Antibody swaps at the surface of a FeoA-like protein

The target is a bacterial protein with a FeoA-like domain, a small fold associated with ferrous iron transport. The site considered here spans a helix, the loop that follows it, and a neighbouring loop and strand.

Target sequence: MSKFAAAVRSLADLIPGQRARVAAVSGPAASRNRLLEMGLTRGTVIELIRVAPLGDPIELELRGYRLSVRRAEAANVSIESA

Starting antibody Fv: VH: QVQLVQSGAEVKKPGSSVKVSCKASGGSSSSGQRSWVRQAPGQGLEWMGWIIPGYGVTNYAQKFQGRVIITADESSNTAYMELNSLKSEDTAVYYCAKLGLKYDDDEYDVYGGGLAIWGQGTMVTVSS VL: DIVLTQTPLSLPVSLGDQASISCRSSQSVVDDDGDTLLHWYLQKPGQSPKLLIYKVSDRASGVPDRFSGSGSGTDFTLKISRVEAEDLGVYFCSQGVNWMRVTFGAGTKLELK

The two are predicted to dock like this:
């Protein structure tokens, strides 16, 4: 087995069906604030549902609702095991 | 620092519709969740629903399902609440509100879904 | 919908008194992530509501430490250790389990004797 099985570090690194817990939100204030107010808060369990055909945006499920975010935004959301 | 400014008071006839605007300014959180809460004269608070702008999710209270439409225009940082088929019982002050942010220990967060920032309210009077 | 029952509906006080307001929920207000999403607001006369306490016991930014929240299960309490004139108004508890289907209690009016 090669060494390419890296740990998932951000929301953008998830694959469809994978679940994770939000650890922190970083990045520029406007993007960070938007992500927090959309419900991507520390401790939130999320699942990646699908990636759009062109690779962006990604669709998440959290708290019983679905949310589409751009990969650039998702990269600022660090994650840990759910 | 984030302020919510709502459109002015309105007098409407039964059976008509009203659309109240809520513009966010003074911050970077204009595209986050925006909630609507109303208060009839002398009464308590009644949640109507919210919108998460961007890729757009709405959630409405069952009482208003089918009569309320909440929308947002991200380019103008403005959310709207439209209430159709107005009745005299819809006479109320209509508030918009946002989650708001707190900063603690080098991290930003919200208040567990609590509404920290409120508009000034818009009085809608429905009378014949 | 989750019903929140506040008692008392009216609470006459003198300035400097301790005040205590109860909120009982008809069912659990713990969301899927384990947070208890029970909040308290104050609406002063002629003003918009203001968030005071979130998640049972955490004070919102700028809220004085004379306000404290407590509770567990379905029974919650807001206390004011020493009532000041600026504290007069109507207090509402609220819940928003999973940030959805928000409901409010009927309110408790804190007023001078």
């Amino acid at each position: 087995m090669s060494k390419f099985a890296a740990a998932v570090r951000s929301l953008a690194d998830l694959i469809p069906g994978q679940r994770a817990r939000v650890a922190a939100v970083s990045g520029p204030a406007a993007s960070r604030n938007r992500l927090l107010e959309m419900g991507l808060t520390r401790g939130t369990v999320i699942e990646l549902i699908r990636v759009a055909p062109l690779g962006d945006p990604i669709e998440l499920e959290l708290r019983g609702y679905r949310l589409s975010v751009r990969r650039a935004e998702a990269a600022n959301v660090s994650i840990e095991s759910a | 620092q984030v302020q919510l400014v709502q459109s002015g008071a309105e007098v409407k006839k039964p059976g008509s519709s009203v659309k109240v605007s809520c513009k966010a300014s003074g911050g970077s959180s204009s595209s986050g969740q925006r909630s609507w809460v109303r208060q009839a004269p002398g009464q308590g608070l009644e949640w109507m629903g919210w919108i998460i702008p961007g890729y757009g999710v709405t959630n409405y209270a069952q009482k208003f399902q089918g009569r309320v439409i909440i929308t947002a225009d991200e380019s103008s940082n403005t959310a709207y609440m439209e209430l159709n088929s107005l009745k005299s019982e819809d006479t109320a002050v209509y508030y918009c509100a946002k989650l708001g942010l707190k900063y603690d220990d080098d991290e930003y967060d919200v208040y567990g879904g609590g509404l920290a920032i409120w508009g000034q309210g818009t009085m809608v009077t429905v009378s014949s | 919908d989750i019903v929140l029952t506040q008692t008392p509906l009216s609470l006459p006080v003198s300035l400097g008194d301790q005040a205590s307001i109860s909120c009982r929920s008809s069912q659990s207000v713990v969301d899927d992530d384990g947070d208890t999403l029970l909040h308290w607001y104050l609406q002063k006369p002629g003003q918009s509501p203001k968030l005071l306490i979130y998640k049972v016991s955490d004070r919102a930014s700028g809220v004085p430490d004379r306000f404290s929240g407590s509770g567990s299960g379905t029974d919650f309490t807001l206390k004011i250790s020493r009532v000041e004139a600026e504290d007069l108004g109507v207090y509402f508890c609220s819940q928003g389990v999973n940030w959805m289907r928000v409901t409010f209690g009927a309110g408790t009016k804190l007023e001078l004797k």

Numbering runs sequentially along each chain. Antibody residues are labelled heavy or light, and all others belong to the target. Every structure and effect described here comes from computer prediction, with nothing measured in the lab. Each variant is built on the best design so far, called the baseline, and compared with it.

Variant 1. Light D33N removes a charge from a CDR-L1 residue that rests against T44. The predicted consequence is stronger binding, and the swap joins the baseline. The asparagine lies against G43 and hydrogen bonds to the R42 backbone, while heavy Y55 gains a hydrogen bond to E73. An amide can donate a hydrogen bond where aspartate cannot, which may suit this stretch of backbone.

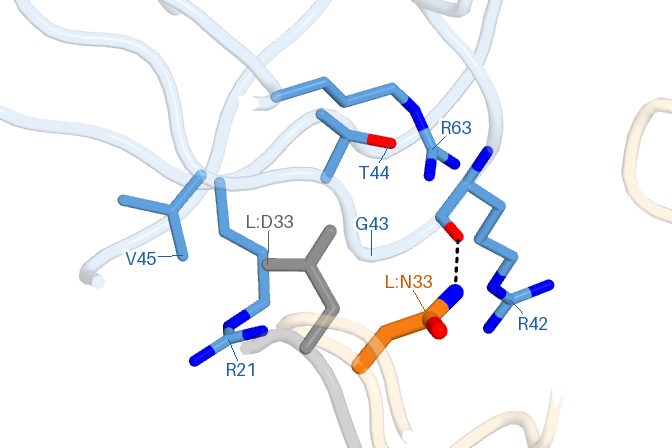
Light D33N near R42, G43 and T44, with the old side chain gray, the new one orange and target residues blue. These views use one predicted model apiece and draw its polar contacts as dashes; the discussion ignores those that don't recur across predictions.

Variant 2. Light W99N puts a small polar residue in CDR-L3, where tryptophan touches M38, G39, R63 and Y65 and hydrogen bonds to the E37 backbone. The antibody's modelled hold is far weaker, so tryptophan stays. No reliable binding arrangement emerges, probably because asparagine cannot cover the patch the ring spans.

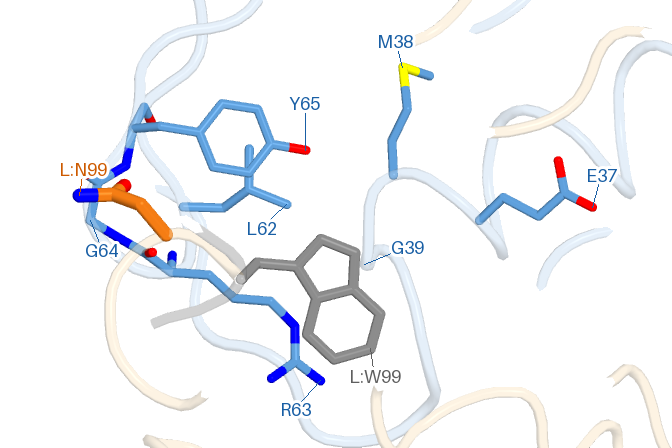
Light W99N laid onto the earlier design's pose, with E37, M38, G39, R63 and Y65.

Variant 3. Heavy E107Q neutralizes a CDR-H3 glutamate lying against R42. For predicted binding, the swap makes little difference and is not kept. Glutamine still touches R42 and also reaches A24, suggesting that the negative charge is dispensable.

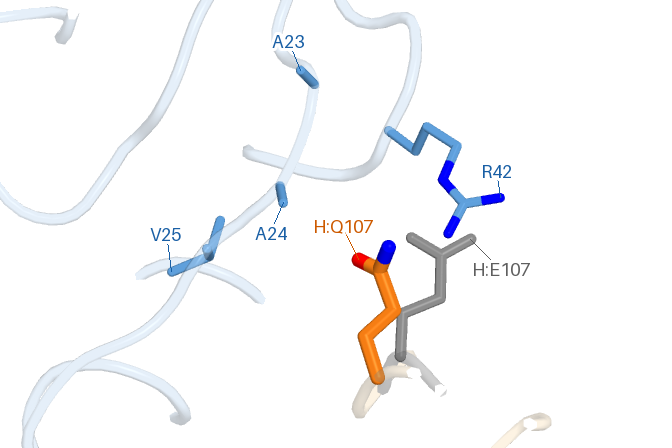
Heavy E107Q beside A24 and R42.

Variant 4. Heavy D109E lengthens an acidic CDR-H3 residue that has no consistent contact with the target. Computed binding deteriorates, and aspartate stays. Glutamate finds no lasting partner either, while heavy Q33 and light W99 lose their hydrogen bonds to E37. The effect looks indirect, perhaps working through loop shape.

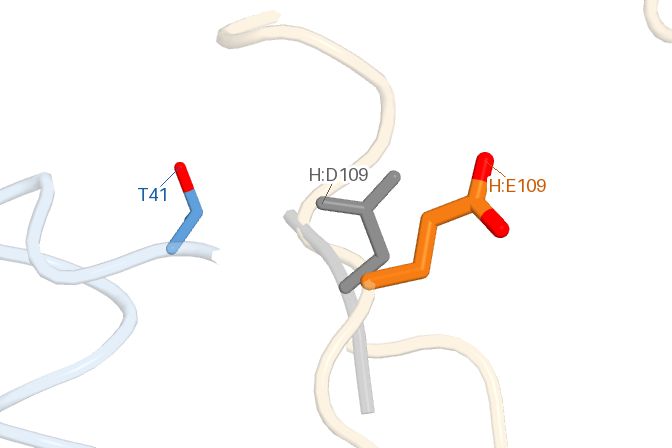
Heavy D109E shown with T41.

Variant 5. Heavy V110F places an aromatic ring in CDR-H3 where valine meets L36. Binding is expected to be greatly diminished, so the swap is dropped. The antibody can no longer be placed on the target with confidence, and a lack of room for the ring is one plausible cause.

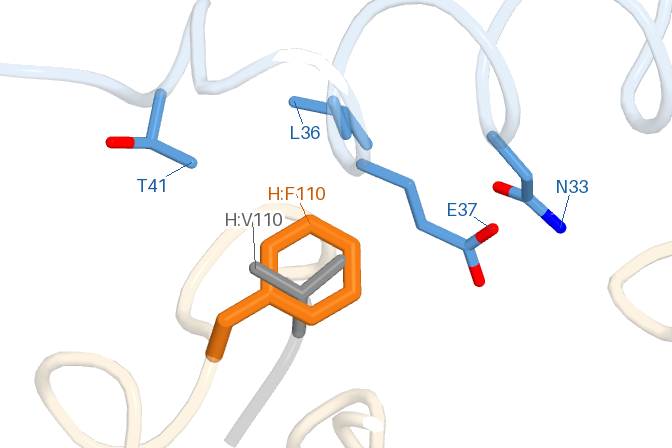
Heavy V110F with N33, L36, E37 and T41.

Variant 6. Heavy L99F enlarges a CDR-H3 leucine that sits against E37. This variant underperforms the baseline in the prediction and is set aside. Phenylalanine only grazes E37, and light W99 loses its contacts with E37, M38 and Y65 while gaining T41. The rigid ring may disturb the fit around the end of the helix.

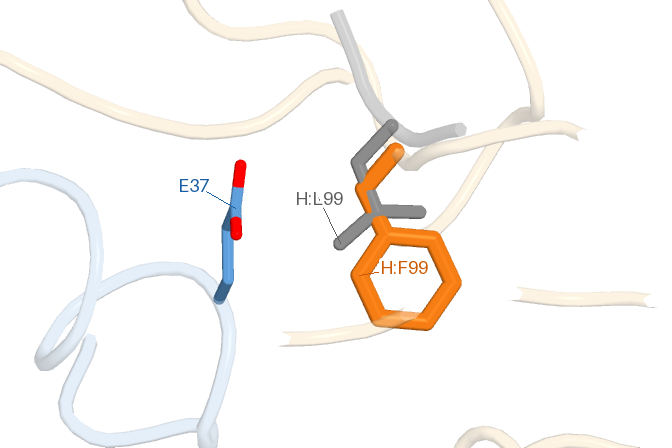
Heavy L99F beside E37.

Variant 7. Light N33Q extends the amide that touches G43 and bonds to the R42 backbone. The predicted result is weaker binding, so asparagine stays. Glutamine keeps the G43 contact but loses the hydrogen bond, suggesting that the extra carbon carries the amide out of position.

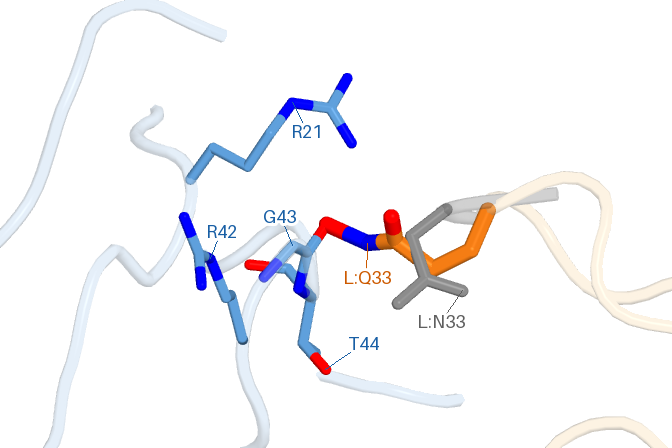
Light N33Q near R42, G43 and T44.

Variant 8. Light L37V shortens a CDR-L1 leucine that just brushes R63. The modelled hold is essentially unchanged, and the baseline stands. Valine makes no persistent target contact, and gains elsewhere accompany losses, as might be expected of a peripheral position.

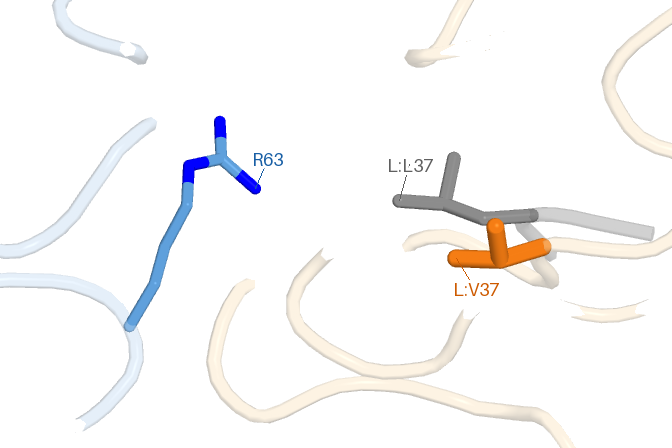
Light L37V shown with R63.

Variant 9. Heavy G113W + light W99F changes both CDR3 loops. The glycine has no regular target contact, while the old tryptophan covers M38, G39, R63 and Y65 and bonds to the E37 backbone. For predicted binding, the pair is highly beneficial, and both swaps enter the baseline. Heavy W113 lies against G39, T41 and R63 and hydrogen bonds to the backbones of L36 and E37. Light F99 keeps its predecessor's packing without the hydrogen bond. The new tryptophan may fill unused space at the helix end, though this variant cannot separate the two contributions.

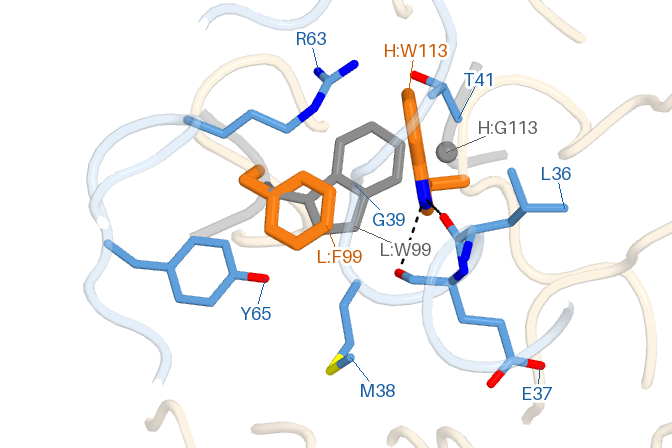
Heavy G113W + light W99F with L36, E37, M38, G39, T41, R63 and Y65.

Variant 10. Light F99Y adds a hydroxyl to the ring covering M38, G39, R63 and Y65. Computed binding deteriorates sharply, so phenylalanine stays. Tyrosine touches G64 and Y65 and gives up the rest of the patch. Its hydroxyl may be hard to accommodate there, forcing a shift.

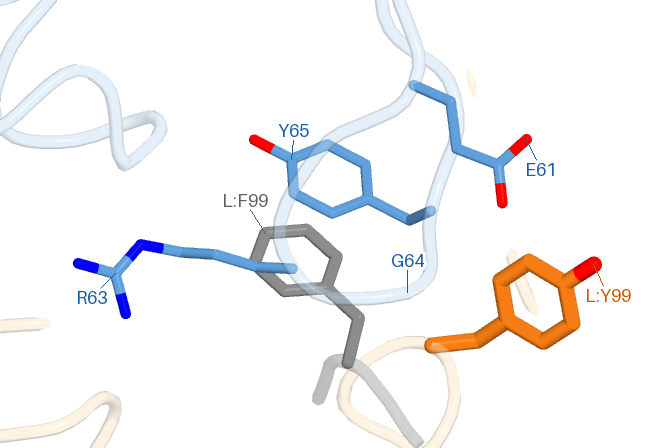
Light F99Y near R63, G64 and Y65, with the old binder laid onto the new pose.

Variant 11. Heavy W113Q substitutes a flexible amide for the ring that contacts G39, T41, R63 and the helix backbone. Binding is expected to be much diminished, and tryptophan is retained. Glutamine merely skims R63 and makes neither backbone bond. Being able to donate a hydrogen bond seems insufficient without the ring's reach and broad surface.

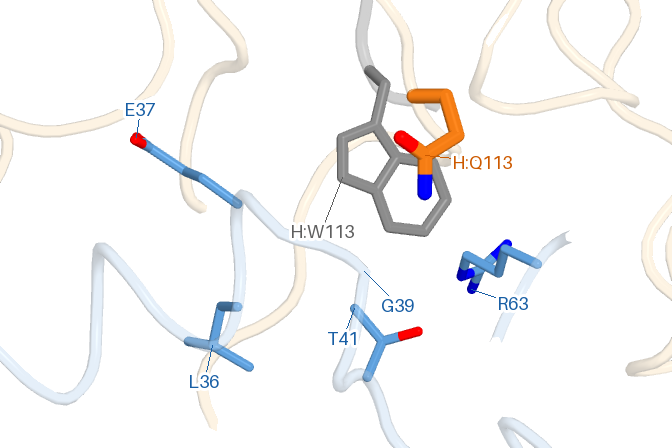
Heavy W113Q with L36, E37, G39, T41 and R63.

Variant 12. Heavy Y103V trims a CDR-H3 tyrosine resting on R32 and L36. It roughly matches the baseline in the prediction and is not carried forward. Valine keeps only the R32 contact, so an aromatic ring appears optional here.

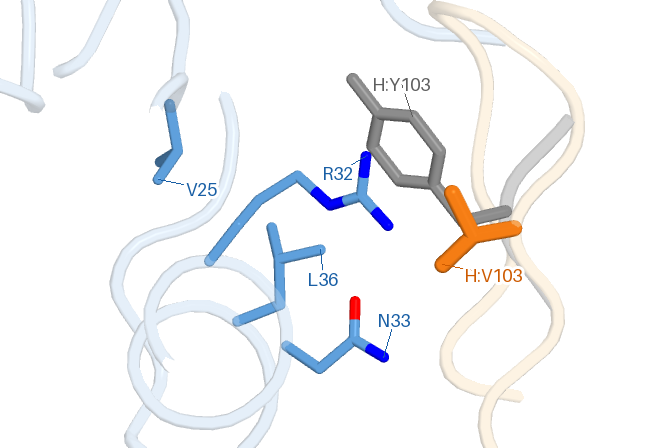
Heavy Y103V near R32 and L36.

Variant 13. Heavy V110L adds a carbon to the valine, which in this baseline touches T41. The predicted consequence is much weaker binding, and valine stays. Leucine still meets T41, but heavy Y103 loses R32 and L36, and heavy E74 loses its salt bridge to R34. Together with the phenylalanine result, this suggests that extra bulk here unsettles CDR-H3.

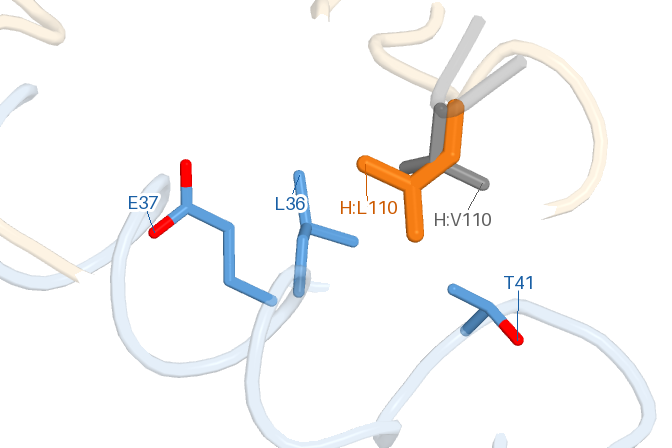
Heavy V110L with L36, E37 and T41.

Variant 14. Light F99Q exchanges the ring over M38, G39, R63 and Y65 for a polar chain. The modelled hold is far weaker, so the swap is dropped. Glutamine touches G64, and its backbone hydrogen bonds to that of R63, which apparently cannot make up for the lost aromatic packing.

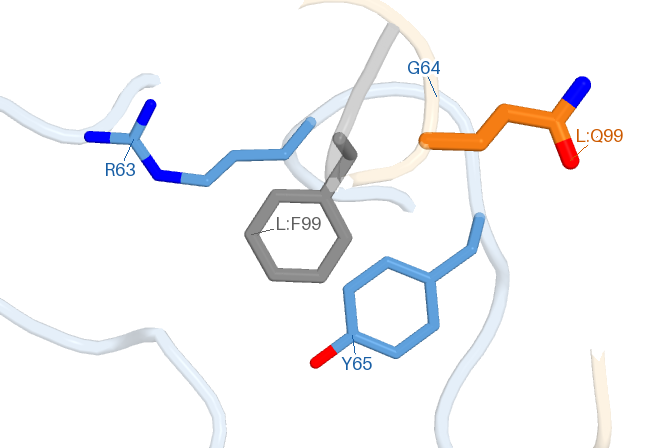
Light F99Q near R63, G64 and Y65, with the old binder laid onto the new pose.

Variant 15. Heavy Q33P puts proline in CDR-H1, where glutamine touches E37 and bonds to it through its own backbone. For predicted binding, the swap is beneficial, and it is kept. Proline has no backbone NH to donate and hardly reaches E37, but heavy W50 now meets Y65 and heavy L101 meets E37. Other contacts disappear, including the bond from heavy W113 to L36. A stiffer loop may help, but the contacts alone do not explain the gain.

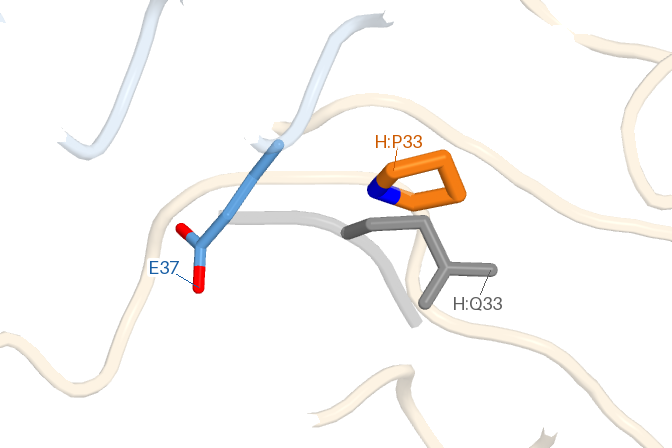
Heavy Q33P beside E37, with the old binder laid onto the new pose.

The best design carries heavy Q33P + heavy G113W + light D33N + light W99F. It is predicted to bind far better than the start, with a confidently modelled interface.

Final sequence: VH: QVQLVQSGAEVKKPGSSVKVSCKASGGSSSSGPRSWVRQAPGQGLEWMGWIIPGYGVTNYAQKFQGRVIITADESSNTAYMELNSLKSEDTAVYYCAKLGLKYDDDEYDVYGWGLAIWGQGTMVTVSS VL: DIVLTQTPLSLPVSLGDQASISCRSSQSVVDDNGDTLLHWYLQKPGQSPKLLIYKVSDRASGVPDRFSGSGSGTDFTLKISRVEAEDLGVYFCSQGVNFMRVTFGAGTKLELK

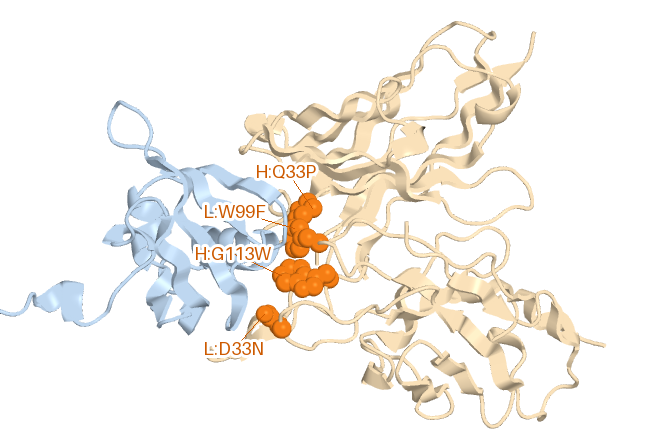
The whole final complex, with the target pale blue, the antibody pale orange and side chains that differ from the start as orange spheres.

The predictions favor two aromatic rings around the end of the target's helix: tryptophan at heavy 113 against E37, G39, T41 and R63, and, in its company, phenylalanine at light 99 over M38, G39, R63 and Y65. They also favor asparagine at light 33 beside G43 and proline at heavy 33.

Around these, the final model has salt bridges from heavy K98 to E37 and from light D31 to R63. Heavy W50, I52 and V57 gather on Y65, heavy Y55 reaches M38 and E73, and heavy L101 and Y108 meet L36, although none of these positions is varied. Heavy 103, heavy 107 and light 37 tolerate the swaps tried. The predictions argue against tyrosine or an amide at light 99, glutamine at heavy 113 or light 33, and enlarging heavy L99, heavy D109 or, especially, heavy V110.